# Minibinder mutants against segregation and condensation protein B

The binder covered a surface of segregation and condensation protein B from Actinomycetota made of helical side chains, many of them hydrophobic, and an adjoining loop with exposed backbone. The starting design, a helical 73-residue minibinder, met this surface mainly through its third and fourth helices.

Target sequence (possibly a single domain): MSGFNSPLRSQIESILLVVDQPVTPTQLARAVEAEVPTVLSVLRQISNEYIERGSGFDLRETEEGWRLYTVQRNAGVVEKFLLDGSQTKLSRAALETLAVIAYRQPATRAQVSAVRGVNVDGVMRTLQLRGLIREVDMEDAHGAHFYETTELFLELLGIDSLERLPDLAPLLPEIDAIDELY

Starting binder: SMSAYEIVKRIVELAERRDDLDEEEEEELMRLVKEVRKNEQLGIELFVYVLEHVPEGDQKEIWRLLNEVFDEI

This is the structural model for those sequences.
């Protein structure tokens, strides 16, 4: 029996796999019907074992709780898989929409649609599902959410910050145009 | 009259050879870049062009070159 994870550990690992936010020891203790100190001991045991066995998983305590990550040494292969893993390239419509968001962010769906001249609901959902844009925790006066590009978007372009994009926003062209007239 | 595609294609071609441009090519590049700065749709087209038509391994360098060219105006 010494090589089998306890039922408690098995339950905790299952919860850690499916959560999308850090989880506290108190939340885990309630879910698995165990004492908080016992849950903490199991969490530390899991974390140390992942390190010792060279796992691809990294169980870390953050300020907001415990969460699974991939280990840093595998960041390159994970990034390559995410960028190369789609069987379908983004459509031209999706790329055009992505461009608008990249240069106008933070932008609402209505603002993006106005620039594109078409409904953008489907392509924006595709970009969200691909992880290239995300909703910002901010709303306009009508309750519409704003969108911005993600870190994965930067990886798609091969740049390390938005400042590396050429500034395509209009110059102060009224000043330049006036000078050309004179 | 050049299409939007032709304009952005030409910008990328000239930017790739930036160090080797003659005077006429330099003037052409700056003129085309000014057109992009006047027209958001050309900016979108340029962005899409790089992602669709520049080989993936070259795209980082193309963004760097374009950034430099657009900073000159």
């Amino acid at each position: 029996m010494s090589g089998f994870n306890s039922p408690l550990r098995s339950q905790i690992e299952s919860i850690l796999l499916v959560v999308d936010q850090p989880v506290t020891p108190t939340q885990l203790a309630r879910a698995v019907e165990a004492e908080v100190p016992t849950v903490l001991s199991v969490l530390r045991q899991i974390s140390n074992e992942y390190i010792e066995r060279g796992s691809g998983f990294d169980l870390r305590e953050t300020e907001e709780g415990w969460r699974l990550y991939t280990v840093q040494r595998n960041a390159g292969v994970v990034e390559k898989f995410l960028l190369d893993g789609s069987q379908t390239k983004l459509s031209r419509a999706a790329l055009e929409t992505l461009a608008v968001i990249a240069y106008r962010q933070p932008a609402t769906r209505a603002q993006v649609s106005a620039v594109r001249g078409v409904n953008v609901d489907g392509v924006m959902r595709t970009l969200q599902l691909r992880g290239l844009i995300r909703e910002v925790d901010m709303e306009d006066a009508h309750g519409a959410h704003f969108y911005e590009t993600t870190e994965l978007f930067l990886e798609l372009l091969g740049i390390d910050s938005l400042e590396r994009l050429p500034d395509l926003a209009p110059l102060l062209p009224e000043i330049d145009a006036i000078d050309e007239l004179y | 009259s050049m299409s939007a595609y032709e304009i952005v294609k030409r910008i990328v071609e000239l930017a790739e050879r930036r160090d080797d441009l003659d005077e006429e090519e330099e003037e052409e590049l700056m003129r085309l870049v000014k057109e992009v700065r006047k027209n958001e749709q050309l900016g979108i087209e340029l962005f899409v062009y790089v992602l669709e038509h520049v080989p993936e391994g070259d795209q980082k360098e193309i963004w760097r070159l374009l950034n430099e060219v657009f900073d000159e105006i």

All structures and outcomes here came from computational prediction, and none was tested experimentally. Each mutant was built on and compared with the template, meaning the best design up to that point. Residues numbered up to 73 below belong to the binder, and all higher numbers to the target.

## 1. R37Q, F47E, N67L, F70M

The mutant carrying R37Q, F47E, N67L and F70M ranked far worse than the starting design and was dropped. It could not be placed reliably on the target. In the template, F47 on helix 3 lay against target A99, Y103, F153 and L157, while R37, N67 and F70 held the target's loop. Burying a glutamate in that hydrophobic patch was probably costly, but no single mutation could be blamed.

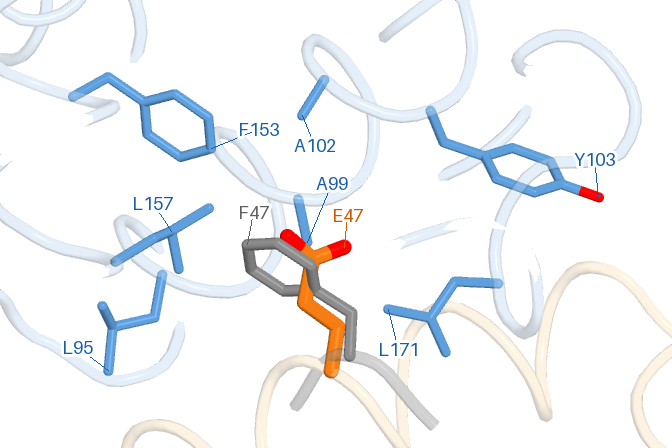
F47E near target A99, Y103, F153 and L157, with the old side chain gray, the new one orange and target residues blue. Only one of the repeated predictions is pictured each time, with dashes for its possible hydrogen bonds; a bond that most other predictions lack is treated as absent in the text.

## 2. R37W

R37W was predicted to diminish binding sharply and was not kept. R37, on helix 2, had formed a salt bridge with target D167 and hydrogen bonds to the backbone of D167 and A169. The mutant had no dependable binding mode, perhaps because a bulky, rigid indole could not reach that backbone as a flexible polar side chain could.

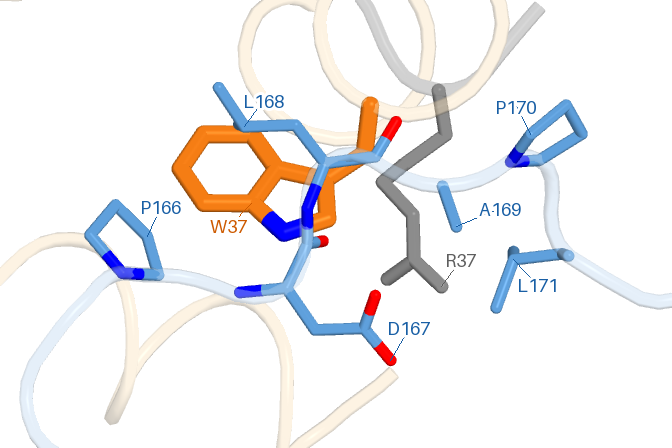
R37W laid onto the earlier design's pose, beside target residues P166 to L171.

## 3. E56P

E56P outperformed the starting design in silico and became the template. Neither glutamate nor proline touched the target consistently from this spot at the start of helix 4. Elsewhere, F47 gained target A102 and R37 lost L171. The contacts did not explain the improvement, though proline often suits the first turn of a helix and may have steadied the binder.

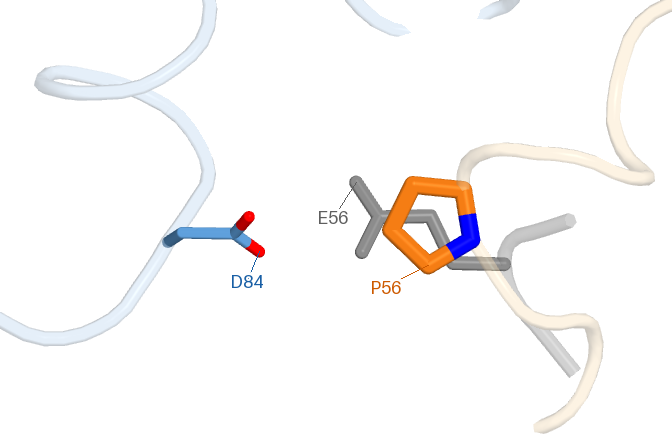
E56P shown with target D84.

## 4. E40M

With E40M, the design scored below the template, which was retained. E40, on helix 3, had paired with target R104 and rested against V115, P170 and L171. Methionine kept only V115, and binder N67 also lost its hydrogen bond to the L165 backbone while gaining contact with P166. Giving up the salt bridge for no new hydrophobic contact at position 40 was a likely cause.

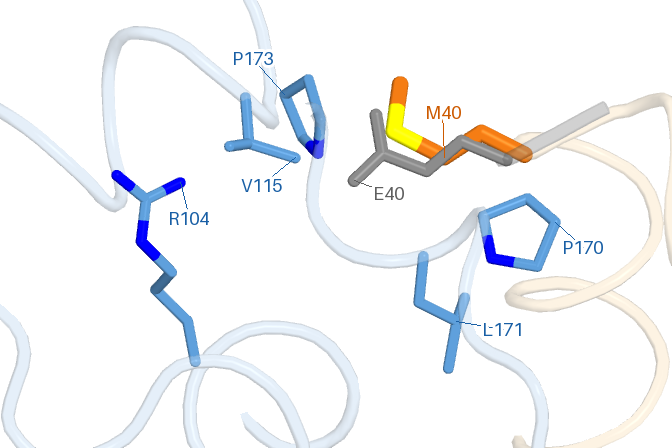
E40M among target R104, V115, P170 and L171.

## 5. F47M

F47M ranked much worse and was discarded. The phenylalanine had sat among target L98, A99, A102, Y103 and F153. Methionine reached most of these, exchanging L98 for L165, but binder R37, I44 and L66 each lost an interaction. A flexible chain apparently could not replace a broad, rigid ring, even though both were hydrophobic.

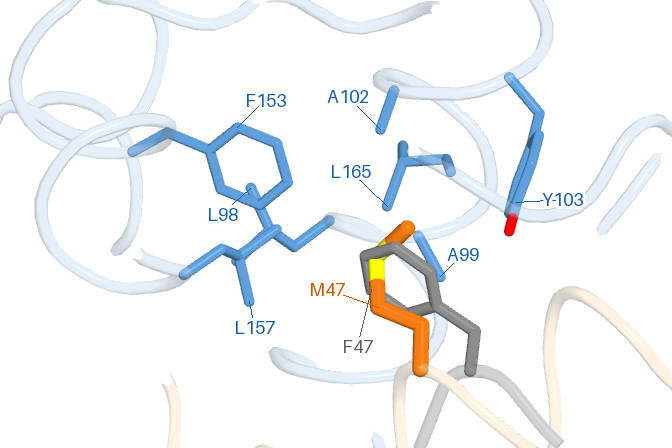
F47M with target L98, A99, A102, Y103, F153 and L165.

## 6. N67K

N67K was predicted to boost binding and joined E56P in the template. On helix 4, asparagine had touched target R164 and hydrogen-bonded to the L165 backbone. Lysine stayed against R164 and bonded to the backbone of E163 instead. Its long, positive side chain may have suited the carbonyl at the end of that target helix. The gain came although I44 lost target V100 and W63 lost I159 and L165.

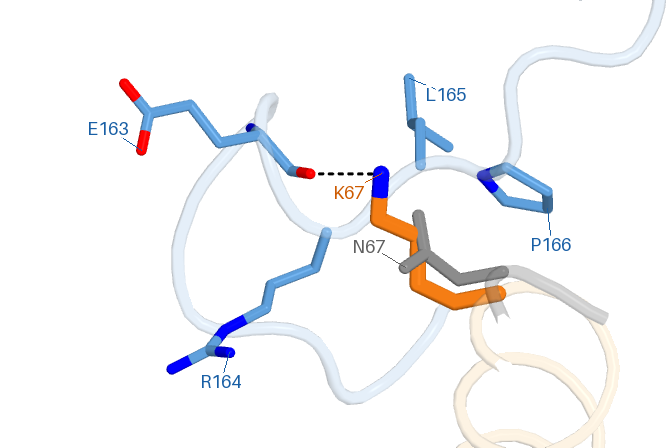
N67K beside target E163, R164, L165 and P166.

## 7. F70I

F70I underperformed in silico, so phenylalanine stayed. F70, near the end of helix 4, had covered target P166 and L168. Isoleucine touched both and added D167, with mixed changes elsewhere, including the loss of F47's contact with L98. Contacts alone did not account for the drop, but a flat ring may have fitted against the proline better than a branched side chain.

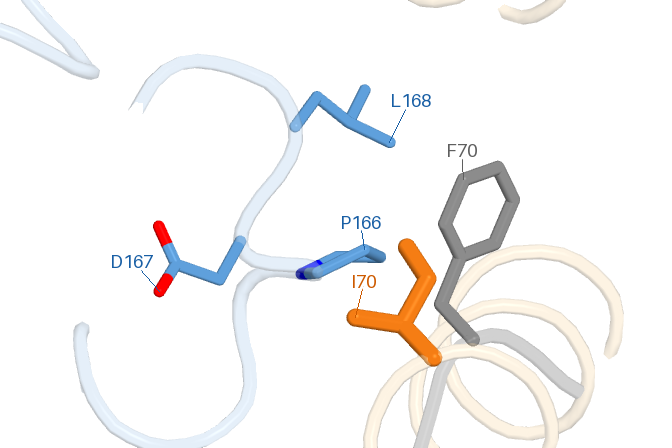
F70I against target P166, D167 and L168.

## 8. L51W

The L51W mutant scored below the template and was set aside. L51, on helix 3, had nestled against target L95, L156 and L157. Tryptophan kept these and extended to L90, L98, L132 and F153, while F47 lost A102 and L66 lost P166. The larger ring may have nudged the binder out of its fit, so reaching more of the target brought no benefit.

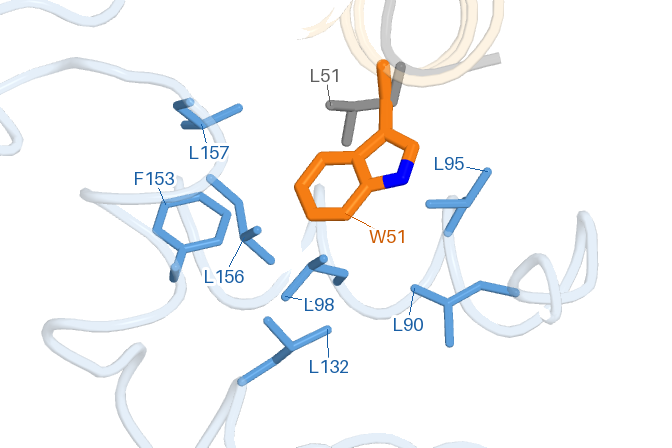
L51W among target L90, L95, L98, L132, F153, L156 and L157.

## 9. E52Y, L66R, K67Y, F70S

Together, E52Y, L66R, K67Y and F70S were predicted to diminish binding greatly, and all were rejected. No trustworthy complex emerged. The mutations removed E52's charge partnering target R92, the lysine bonded to the E163 backbone, and the hydrophobic side chains of L66 and F70 over P166. Stripping that cover from the loop was a plausible cause, but the effects could not be separated.

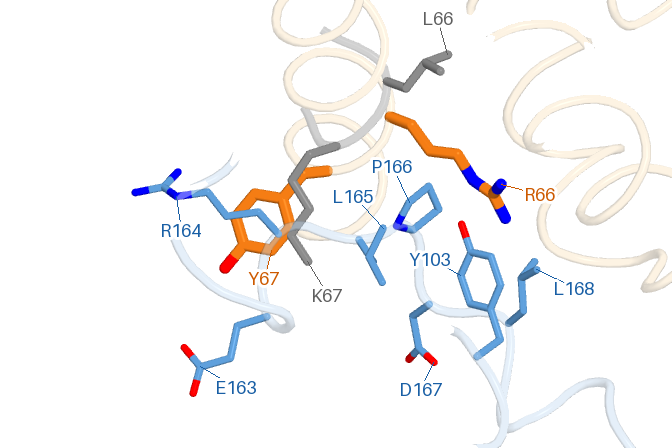
K67Y and L66R near target Y103 and residues E163 to L168.

## 10. E45L, F47V, K60V, K67Q

Combining E45L, F47V, K60V and K67Q gave a far worse ranking, leaving the template unchanged. The mutant's position on the target was uncertain. In the template, E45 had formed a salt bridge with target R92, K60 had touched G158, and K67 had bonded to E163. Valine was probably too small to fill F47's site, consistent with that position's sensitivity in mutant 5, although the other mutations may have contributed.

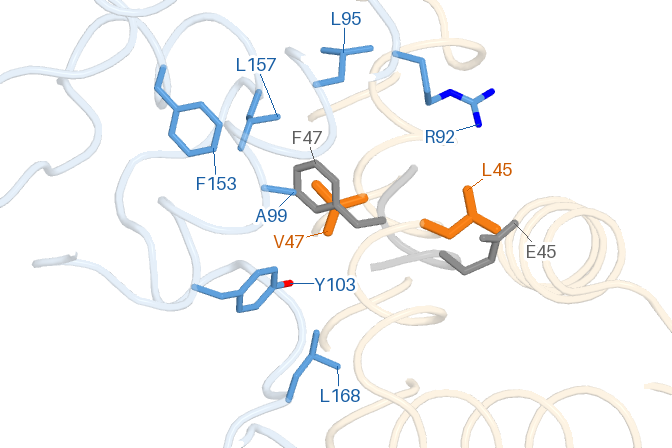
F47V and E45L with target R92, L95, A99, Y103 and F153.

## 11. L51M

L51M ranked about level with the template and was not adopted. Methionine met the same target residues as leucine: L95, L156 and L157. Elsewhere, I44 and W63 regained V100 and L165, respectively, and F47 lost A102. Taken with L51W, this suggested that the site accepted a medium-sized hydrophobic side chain more readily than a large one.

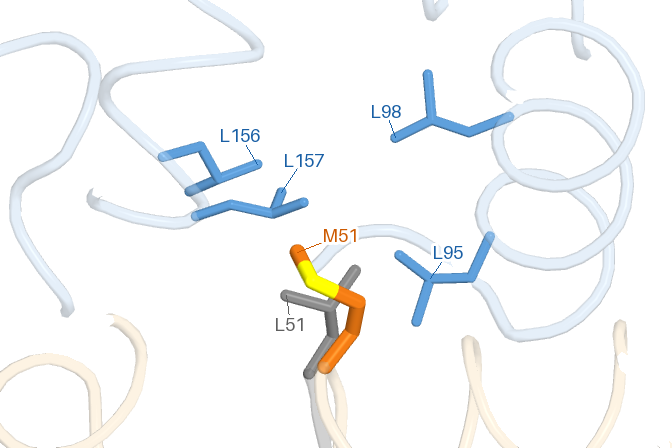
L51M beside target L95, L98, L156 and L157.

## 12. V48N

V48N scored far below the template and went no further. V48, on helix 3, had fitted against target R92, L95 and E96, and the mutant yielded no reliable placement. Despite the charged neighbors, the site probably called for a nonpolar group, since arginine and glutamate have hydrocarbon stems. Asparagine would bury an amide there and is also a weak helix former.

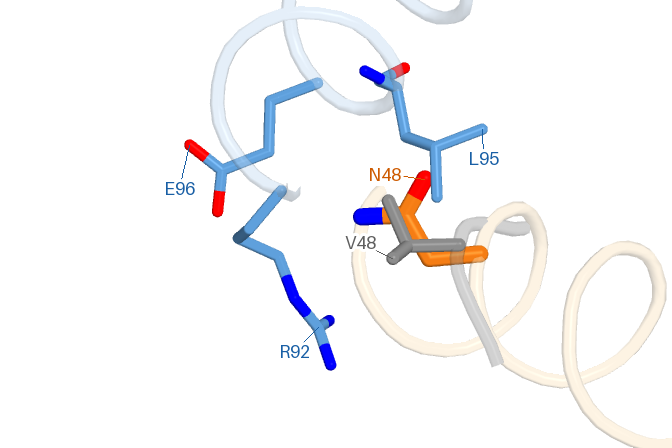
V48N next to target R92, L95 and E96.

## 13. E52Q

E52Q performed much like the template in silico, and glutamate was retained. Glutamine, near the end of helix 3, kept the contact with target L95 but gave up the salt bridge to R92. That charge pair seemed dispensable, possibly because binder E45 also paired with R92.

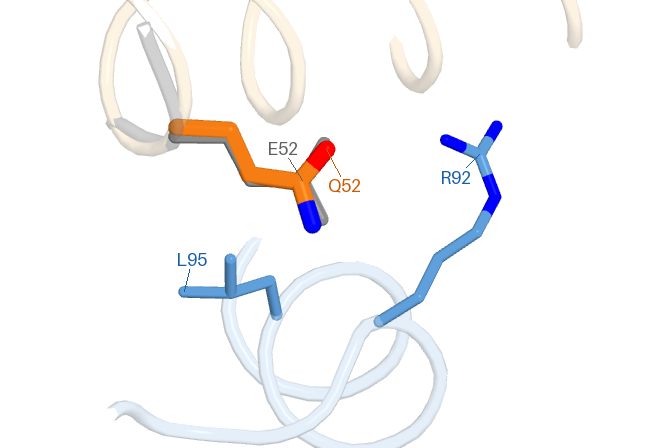
E52Q with target R92 and L95.

## 14. E16M, R37Q, G43A, K60R

The set of E16M, R37Q, G43A and K60R outperformed the template in silico and replaced it. Q37 traded arginine's salt bridge with target D167 for hydrogen bonds to the D167 and A169 backbone. On helix 3, G43 had only grazed L168, whereas alanine's methyl group reached P170 and L171. On helix 4, R60 kept lysine's contact with G158 and added a hydrogen bond to its backbone. Position 16, on helix 1, made no lasting target contact in either form.

W63 also recovered target I159 and L165, while E40 lost L171, F47 lost L98, and D71 came near the like-charged D167. A closer grip on the loop may have explained the gain, but no mutation was tested alone. R37Q had also appeared in mutant 1, so it was evidently compatible with a good design.

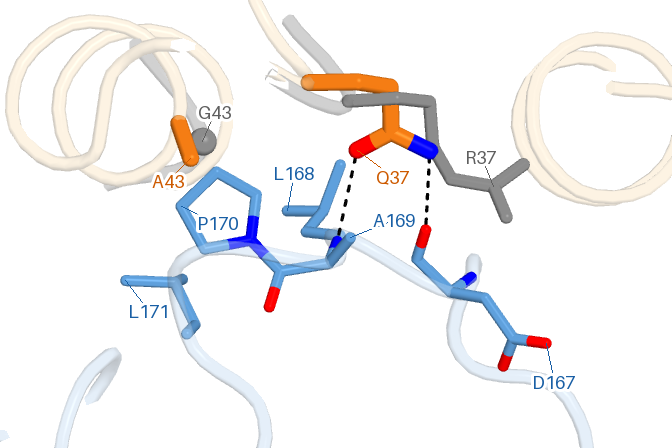
R37Q and G43A along target residues D167 to L171.

## 15. L66I

L66I was predicted to diminish binding severely and was not carried forward. Both side chains touched target P166 from helix 4, so the contacts offered no explanation. Isoleucine branches closer to the backbone, which may have disturbed the helix or the binder's own packing.

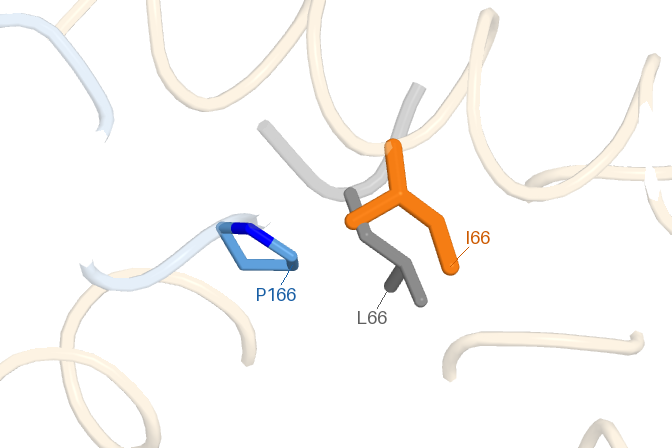
L66I against target P166.

## 16. F47H

F47H fell far below the template's score and was rejected. Histidine kept target A99 and Y103 but lost A102 and F153. Q37 also lost its hydrogen bonds to the loop backbone, and A43 lost P170. The smaller, more polar ring probably filled the hydrophobic site poorly, loosening the interface well beyond position 47.

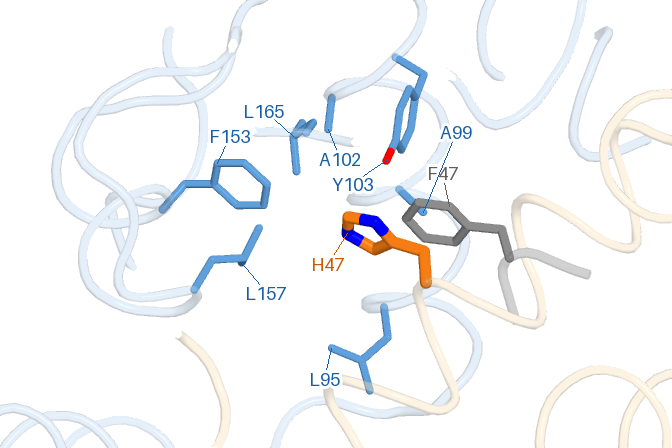
F47H with target A99, A102, Y103 and F153.

## The final design

The best design overall was mutant 14, carrying E16M, R37Q, G43A, E56P, K60R and N67K. It ranked far better than the starting design, and its interface was predicted with confidence.

Final binder: SMSAYEIVKRIVELAMRRDDLDEEEEEELMRLVKEVQKNEQLAIELFVYVLEHVPPGDQREIWRLLKEVFDEI

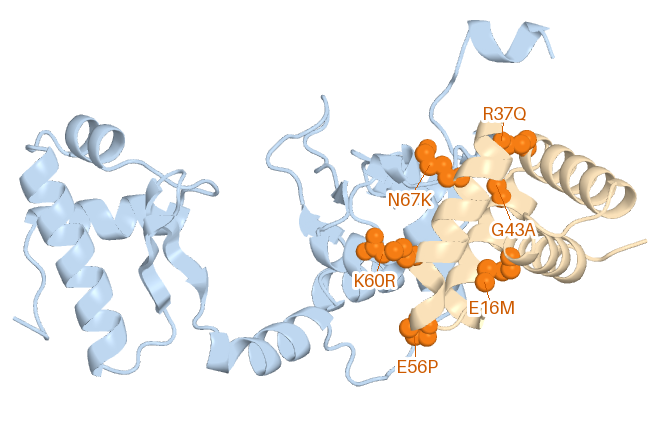
The whole final complex, with the target pale blue, the binder pale orange and side chains that differ from the start as orange spheres.

## What the target wants from a binder

The predictions favored a closely fitted hydrophobic center on helix 3: phenylalanine at 47 against target A99, A102, Y103 and F153, valine at 48 against L95, and leucine or methionine at 51. On helix 4, they favored leucine at 66 and phenylalanine at 70 over target P166. W63 lay against L157, I159, L165 and P166 but was never varied.

Around this center, the predictions favored polar side chains able to bond to target backbone: lysine at 67 and, as part of a combined change, glutamine at 37 and arginine at 60, accompanied by alanine at 43. Glutamate at 40 was preferred opposite target R104, whereas the charge at 52 was optional. Proline at 56 helped without a steady target contact.

The changes to avoid, on these predictions, were smaller or more polar residues at 47, asparagine at 48, tryptophan at 37 or 51, methionine at 40, and isoleucine at 66 or 70.